The target is a tetratricopeptide repeat protein from Priestia megaterium, possibly a single domain of it. The site is a largely helical surface that includes a short loop, and the binder is an antibody Fv.

Target sequence: MYFVSANAEFYLENYKEAKQQLNQAVKYDSTFHEAYYNLALVNMKLNDIPAATQNIDKAIALEPQNEKYEKLKQEIGN

Starting Fv: VH: EVQLVESGGGLIQPGGSLRLSCAASGLTVSDYLMSWVRQAPGKGLEWVSVISPSGHTRYADSVKGRFTISRDNSKNTLYLQMNSLRAEDTAVYYCARIDPPLQSWGQGTLVTVSS VL: DIQMTQSPSSLSASVGDRVTITCQASQDIWIFLNWYQQKPGKAPKLLIYDASDLQTGVPSRFSGSGSGTDFTFTISSLQPEDIATYYCQQVHSAQWTFGQGTRLEIK

The two are predicted to dock like this:
Amino acid sequence: MYFVSANAEFYLENYKEAKQQLNQAVKYDSTFHEAYYNLALVNMKLNDIPAATQNIDKAIALEPQNEKYEKLKQEIGN
Amino acid sequence: EVQLVESGGGLIQPGGSLRLSCAASGLTVSDYLMSWVRQAPGKGLEWVSVISPSGHTRYADSVKGRFTISRDNSKNTLYLQMNSLRAEDTAVYYCARIDPPLQSWGQGTLVTVSS
Amino acid sequence: DIQMTQSPSSLSASVGDRVTITCQASQDIWIFLNWYQQKPGKAPKLLIYDASDLQTGVPSRFSGSGSGTDFTFTISSLQPEDIATYYCQQVHSAQWTFGQGTRLEIK
Repeated sequence: MYFVSANAEFYLENYKEAKQQLNQAVKYDSTFHEAYYNLALVNMKLNDIPAATQNIDKAIALEPQNEKYEKLKQEIGN
Repeated sequence: EVQLVESGGGLIQPGGSLRLSCAASGLTVSDYLMSWVRQAPGKGLEWVSVISPSGHTRYADSVKGRFTISRDNSKNTLYLQMNSLRAEDTAVYYCARIDPPLQSWGQGTLVTVSS
Repeated sequence: DIQMTQSPSSLSASVGDRVTITCQASQDIWIFLNWYQQKPGKAPKLLIYDASDLQTGVPSRFSGSGSGTDFTFTISSLQPEDIATYYCQQVHSAQWTFGQGTRLEIK
């Protein structure tokens, strides 16, 4: 659905489209931590570091044991 | 179980055309990024083309204008139309679903372009 | 195009050894780097995506690290079934280029 389509758009470097689709995914399910992780990736590609930080912090809050999310937060801080 | 089965390879002269097919089962080709990747004998891997669920396509520079990726959703099949073939197009051609975290690859079909 | 350079081109190691293969990108690709294993006559198999994430079903002895331009692939304890050619691939931007490959053999 929106999540799978956003991943495809991300790989094709259609970051604005990927962002729009991921925003729809979290609008319908605000606990969708994988979608927040992918929003962080998209916003990094769009060079919106504050938004990427907000997105990854939300993913971590929803799934605090996920090492992948902590790794991304560290990368954003670099 | 996902299976991707390529067919349509063979021996062709330079300038000729071939159409490769990739029949899928266990996945719906229109749901994923589907790609062709090739490997010349004894050489490394080279990405060729991709089609997205929405129908957006991308091509390697070496094949742009000569190759066309497409799909037929009613047959759950991915295609690669190859025109104006050259000797350097000689390779095993793989079709693949390339969306992480899961990838699926076919076994490949050999295309040989030789006079 | 982003050029991917693997090192070494080939190596021999003994069962149980720690094996390290490196991949260098000609420009910053952040973490968008895949590692593949390919055995003779077979399709490539994705082992690692996003530089360090294991694909489902890949043994934990395989790992990856790095970001930016310098990436490392490691087999913590080499097994006989790990004989293969290994490729990195950048997926940061089209043309999704592969490294030239590293052929791994058992001594």

Heavy-chain residues are marked H:, light-chain residues L:, and target residues have no prefix; numbering is sequential along each chain. At the start, the heavy chain covered Ala8, Glu9, Tyr11 and Leu12, while the light chain reached from Phe10–Glu13 across Leu41, Met44 and Lys45 to Lys68, Leu72 and Glu75. All structures and binding outcomes here are predictions, with no measured affinities behind them. Each step edited the parent sequence, meaning the best design so far, and was compared with it.

In step 1, H:Leu33→Phe made predicted binding much weaker. The CDR-H1 leucine had rested against Ala8, Tyr11 and Leu12, whereas the variant could not be placed reliably on the target. The ring may have been too bulky for that space.

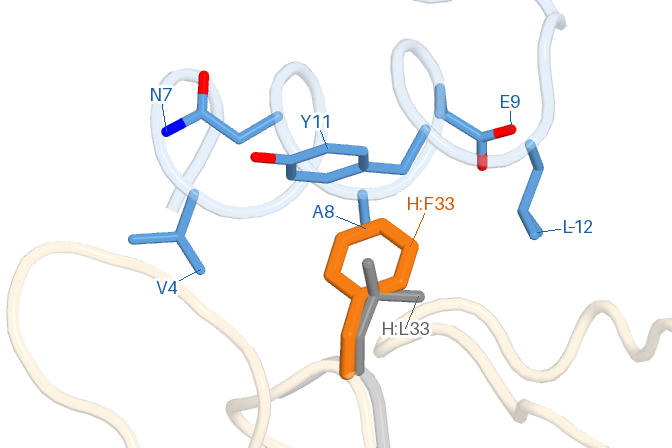
H:Leu33→Phe overlaid on the parent's pose near Ala8, Tyr11 and Leu12, with the old side chain gray, the new one orange and target residues blue. Dashes in these pictures mark polar contacts in a single prediction; the discussion ignores those that don't recur across predictions.

Step 2, H:Ser52→Glu/H:Ser54→Gly, was predicted to destabilize the complex greatly. These CDR-H2 serines had touched Leu12 and hydrogen-bonded to Glu9, respectively. No dependable pose emerged, though a new carboxylate near Glu9 could have been repelled.

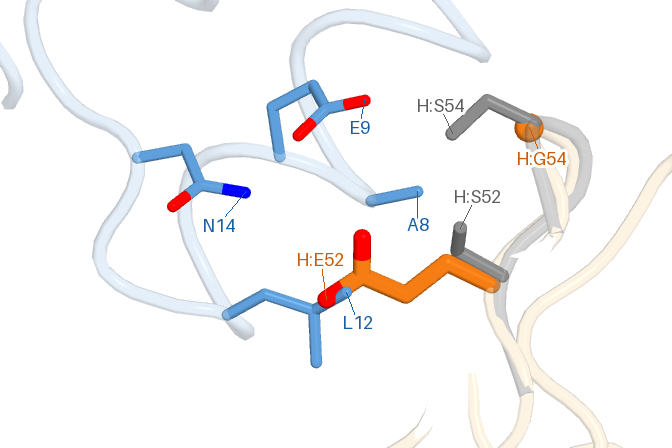
H:Ser52→Glu/H:Ser54→Gly overlaid on the parent's pose beside Glu9 and Leu12.

With L:His92→Asp in step 3, predicted binding was much stronger. The CDR-L3 histidine's hydrogen bond to Lys45 gave way to a salt bridge and a backbone hydrogen bond, so charge pairing probably drove the gain. L:Trp30 also picked up Ile76, and L:Ala94 settled against Glu13. This variant became the parent sequence.

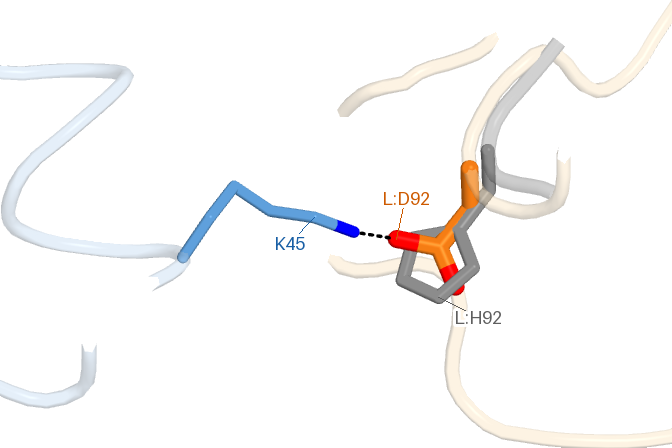
L:His92→Asp beside Lys45.

Step 4, H:Leu33→Ile/H:Ser54→Lys, weakened predicted binding. Isoleucine kept the leucine's contacts with Ala8 and Leu12, while lysine traded the serine's hydrogen bond to Glu9 for a salt bridge to Glu17. H:Pro100 lost its backbone hydrogen bond to Asn7. The new ion pair apparently did not cover these losses.

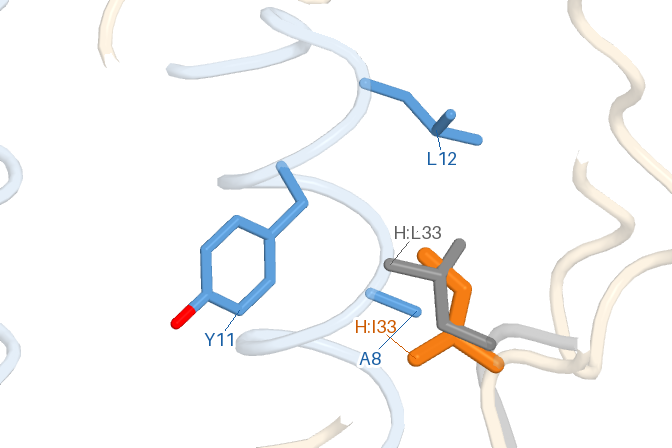
H:Leu33→Ile with Ala8, Tyr11 and Leu12.

H:Ser52→Gly/L:Val91→Glu, in step 5, was predicted to destabilize the complex. Glycine retained only a faint contact with Leu12. Glutamate lay against Tyr11 as the CDR-L3 valine had, possibly at the cost of burying a charge. Salt bridges to Lys68 appeared, but L:Trp30 lost Met44 and Ile76, and L:Asp28 came close to the similarly charged Glu75.

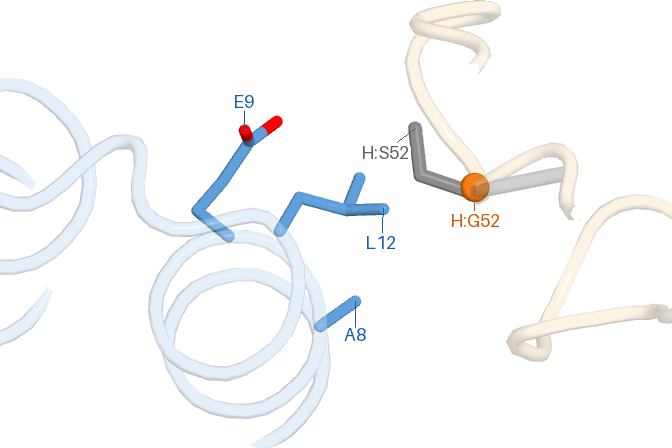
H:Ser52→Gly near Ala8, Glu9 and Leu12.

Predicted binding was essentially unchanged by H:Asp99→Glu in step 6. The CDR-H3 aspartate had only grazed Val4 and Asn7; the longer glutamate hydrogen-bonded to Asn7 and reached Tyr11. Loss of the bond from the H:Pro100 backbone to Asn7 may have cancelled that gain, and the edit was not kept.

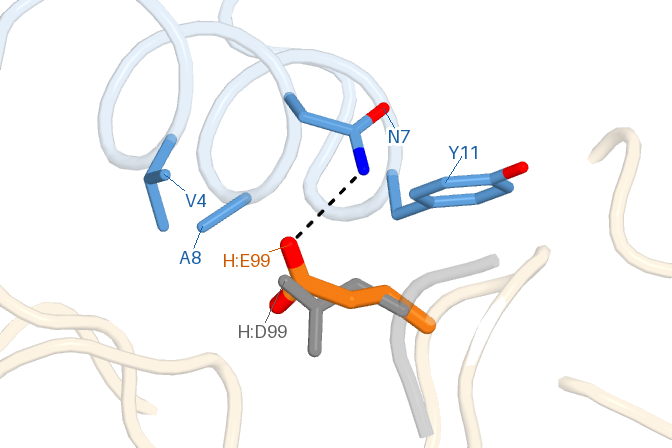
H:Asp99→Glu with Val4, Asn7 and Tyr11.

In step 7, L:Trp30→Lys/L:Ala94→His left predicted binding far weaker. The CDR-L1 tryptophan had covered Leu41, Met44, Leu72, Glu75 and Ile76 and bonded to the Glu75 backbone, while the CDR-L3 alanine had held Glu13. The variant's placement was uncertain. Lysine is a poor substitute for a broad ring on a mostly hydrophobic patch, although the histidine may have contributed.

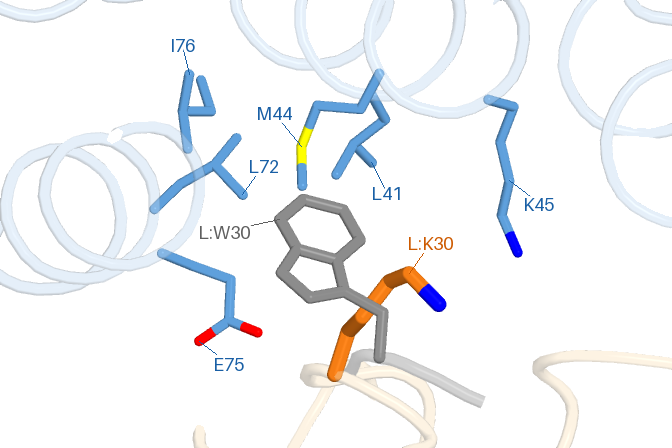
L:Trp30→Lys facing Leu41, Met44, Leu72 and Ile76.

A large destabilization was predicted for step 8, H:Leu33→Tyr/H:Asp99→Tyr. The leucine had contacted Ala8 and Leu12, and the aspartate had skimmed Val4 and Asn7. With both tyrosines, no reliable binding mode was found. Together with step 1, this suggested little room for a ring at H:33.

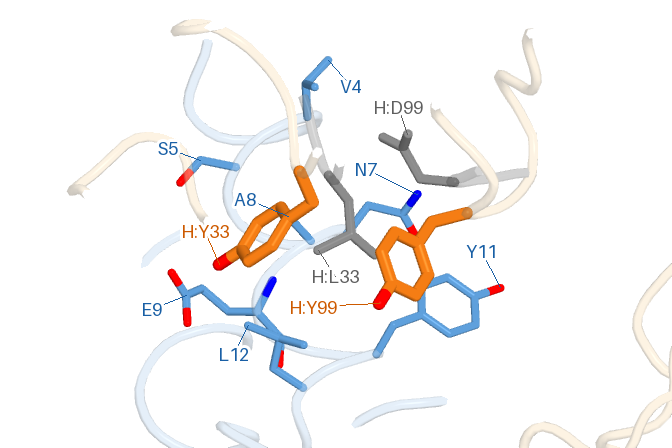
H:Leu33→Tyr/H:Asp99→Tyr overlaid on the parent's pose near Asn7, Ala8, Tyr11 and Leu12.

Step 9, L:Asp53→Glu/L:Ala94→Tyr, gave weaker predicted binding. In CDR-L2, glutamate stayed against Lys68 but exchanged a hydrogen bond to Tyr37 for a salt bridge to Lys71. Tyrosine preserved the backbone bond to Glu13 without alanine's close packing. H:Ser54 and H:His56 also let go of Glu9, so the cost may have been spread across the interface.

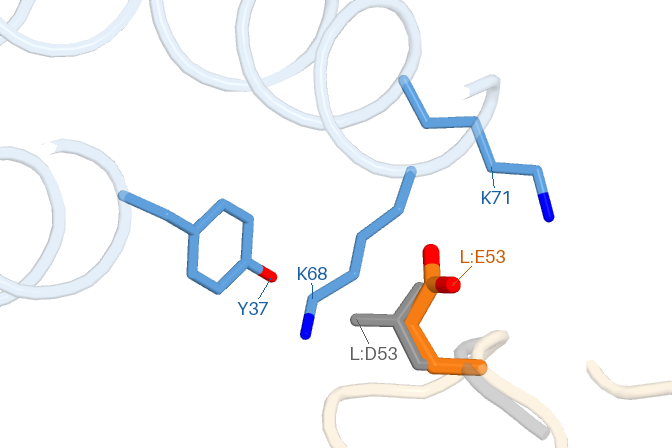
L:Asp53→Glu with Tyr37, Lys68 and Lys71.

In step 10, L:Ile31→Lys was predicted to destabilize the complex. The CDR-L1 isoleucine had leaned on Glu75; lysine hydrogen-bonded to Tyr37 instead of pairing with that acid. Other hydrogen bonds formed, but L:Trp30 lost Ile76, L:Phe32 lost Leu41 and L:Asp92 lost its backbone bond to Lys45. Isoleucine may have helped seat the neighboring rings.

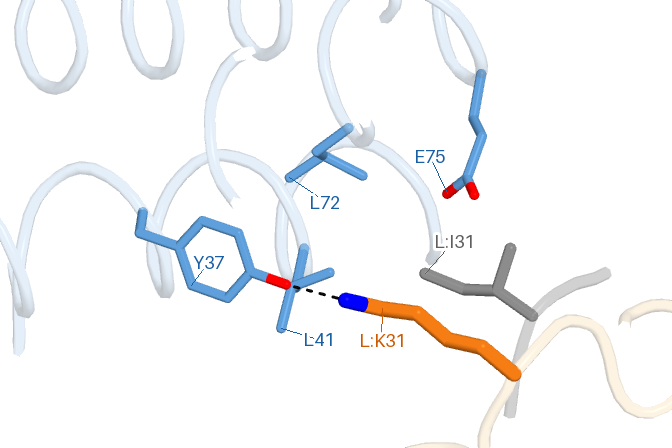
L:Ile31→Lys among Tyr37, Leu41 and Glu75.

Predicted binding was weaker after step 11, L:Trp30→Gly/L:Asp50→Glu. The CDR-L2 glutamate preserved the aspartate's hydrogen bond to Tyr37, but glycine gave up the tryptophan's whole hydrophobic patch and only brushed Glu75. The missing ring was the likelier cause, though it was not tested alone.

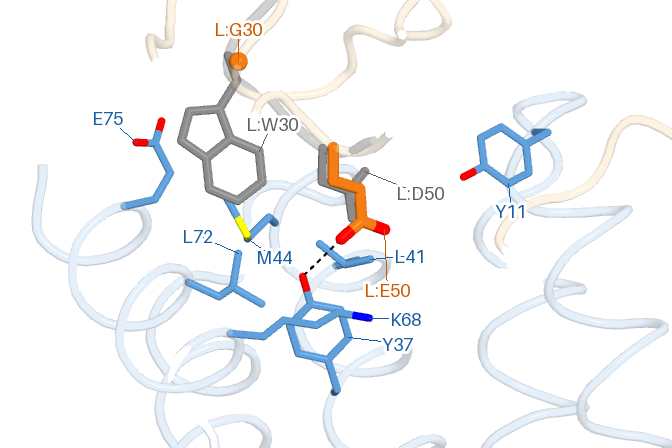
L:Trp30→Gly/L:Asp50→Glu with Tyr37, Leu41, Met44, Leu72 and Glu75.

L:Asp50→Val, in step 12, made no appreciable difference to predicted binding. The hydrogen bond to Tyr37 was reduced to a glancing contact, suggesting that it had added little net stability. The parent sequence stayed as it was.

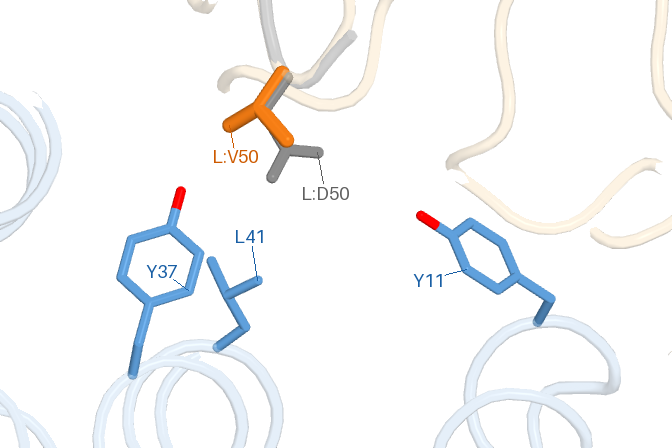
L:Asp50→Val near Tyr37.

Step 13, L:Asp53→Ala/L:Val91→Thr, was predicted to stabilize the complex greatly. Alanine dropped the hydrogen bond to Tyr37 but stayed against Lys68, which the framework residue L:Tyr49 now also contacted. Threonine, similar to valine in shape, remained on Tyr11, while H:His56 lost its bond to Glu9. These contacts do not readily explain so large a gain, and neither edit was isolated. Both entered the parent sequence.

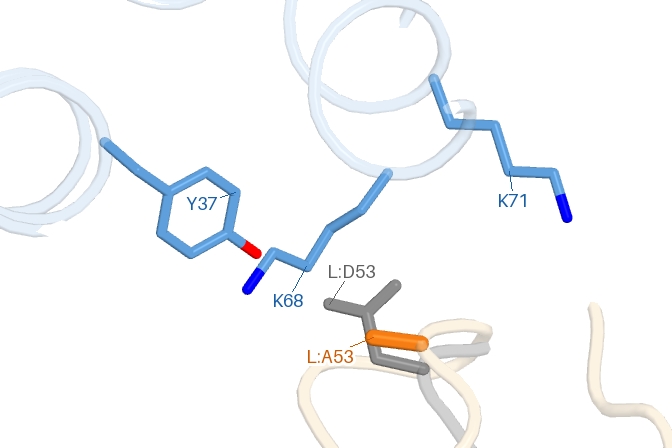
L:Asp53→Ala with Tyr37, Lys68 and Lys71.

In step 14, H:Val50→Met/H:Gln103→Glu strengthened predicted binding. The CDR-H2 valine had scarcely reached Leu12, whereas the longer methionine nestled against it, as H:Ser52 now did too. In CDR-H3, neither residue at H:103 made a steady target contact. Better enclosure of Leu12 was a plausible cause, but an effect of the added charge could not be excluded. Both edits were carried forward.

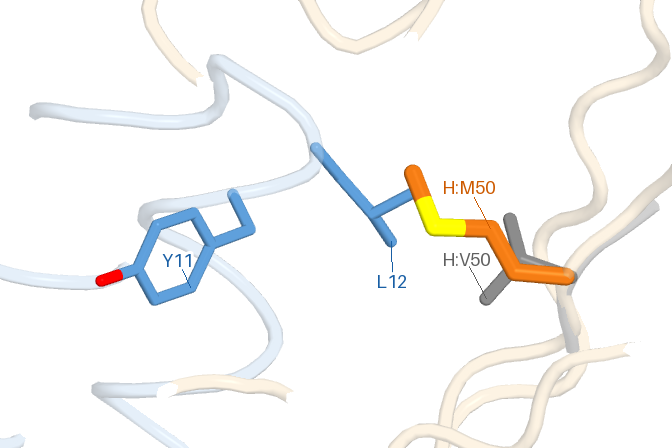
H:Val50→Met beside Tyr11 and Leu12.

Predicted binding became much weaker with L:Asp92→Tyr in step 15. Tyrosine lay along Lys45 and kept the backbone hydrogen bond, but the salt bridge was gone, and a restored bond from H:Ser54 to Glu9 did not compensate. As in step 3, the negative charge seemed to be what mattered.

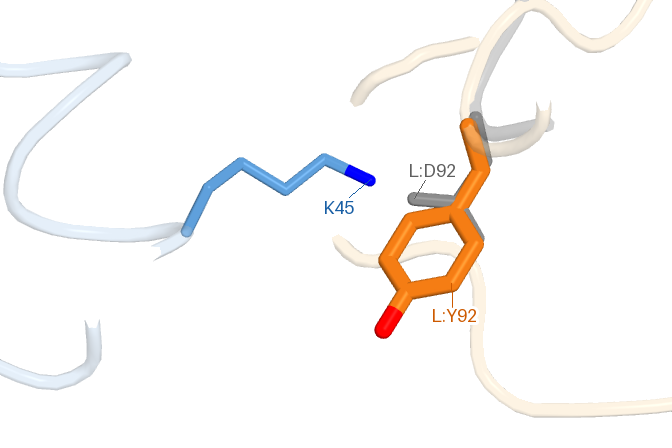
L:Asp92→Tyr beside Lys45.

Step 16, H:Asp99→Leu/L:Ser52→Asp, was predicted to destabilize the complex. H:Asp99 by now hydrogen-bonded to Asn7 and touched Tyr11; leucine contacted both but could not form the bond, and H:Pro100 lost its own bond to Asn7. The new CDR-L2 aspartate turned a marginal contact with Lys71 into a salt bridge, while L:Tyr49 lost its packing against Lys68. Leaving Asn7 without these polar partners may have outweighed the ion pair.

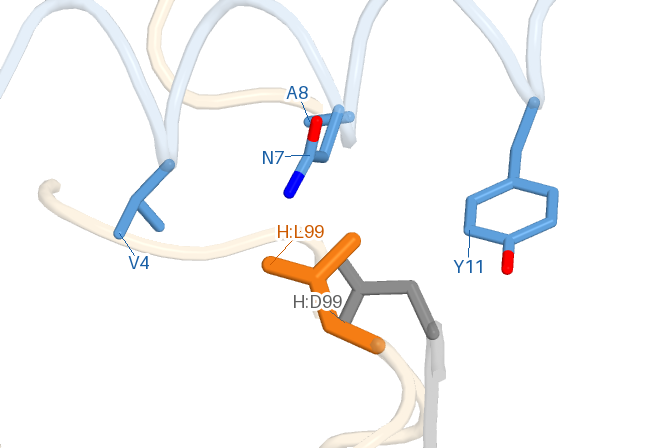
H:Asp99→Leu with Val4, Asn7 and Tyr11.

The best design overall came from step 14 and carried H:Val50→Met/H:Gln103→Glu/L:Asp53→Ala/L:Val91→Thr/L:His92→Asp. Its predicted binding was much stronger than that of the starting Fv, and its interface was modelled with confidence.

Final Fv: VH: EVQLVESGGGLIQPGGSLRLSCAASGLTVSDYLMSWVRQAPGKGLEWVSMISPSGHTRYADSVKGRFTISRDNSKNTLYLQMNSLRAEDTAVYYCARIDPPLESWGQGTLVTVSS VL: DIQMTQSPSSLSASVGDRVTITCQASQDIWIFLNWYQQKPGKAPKLLIYDASALQTGVPSRFSGSGSGTDFTFTISSLQPEDIATYYCQQTDSAQWTFGQGTRLEIK

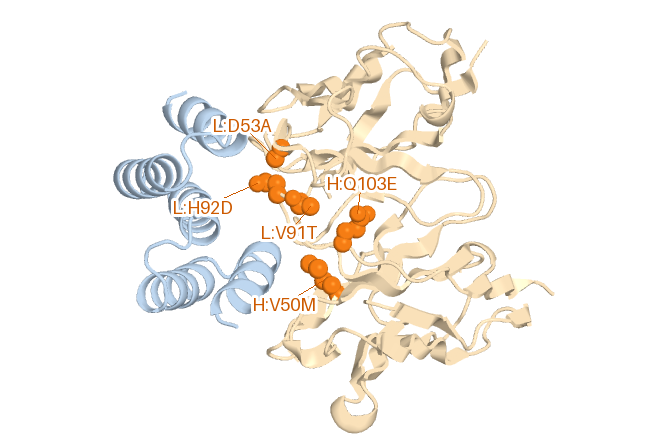
The whole final complex, with the target pale blue, the binder pale orange and side chains that differ from the start as orange spheres.

For this target, the predictions favored aspartate at L:92 opposite Lys45, the best-isolated preference. They also favored a broad aromatic at L:30 over Leu41, Met44, Leu72 and Ile76, supported by L:Ile31 and L:Phe32. Around Ala8, Tyr11 and Leu12, the preferred arrangement combined leucine at H:33, methionine at H:50 and threonine at L:91 with the unedited H:Arg58 and L:Trp96. Asn7 appeared to suit hydrogen bonds from an acid at H:99 and the H:Pro100 backbone. Alanine served at L:53 and L:94, and L:50 tolerated valine.

The predictions argued against rings at H:33, lysine at L:31 and an uncharged residue at L:92. With less certainty, because those edits came in pairs, they disfavored removing L:Trp30 or putting glutamate at H:52 or L:91. New salt bridges to Glu17, Lys68 or Lys71 did not improve predicted binding in variants that also lost existing contacts.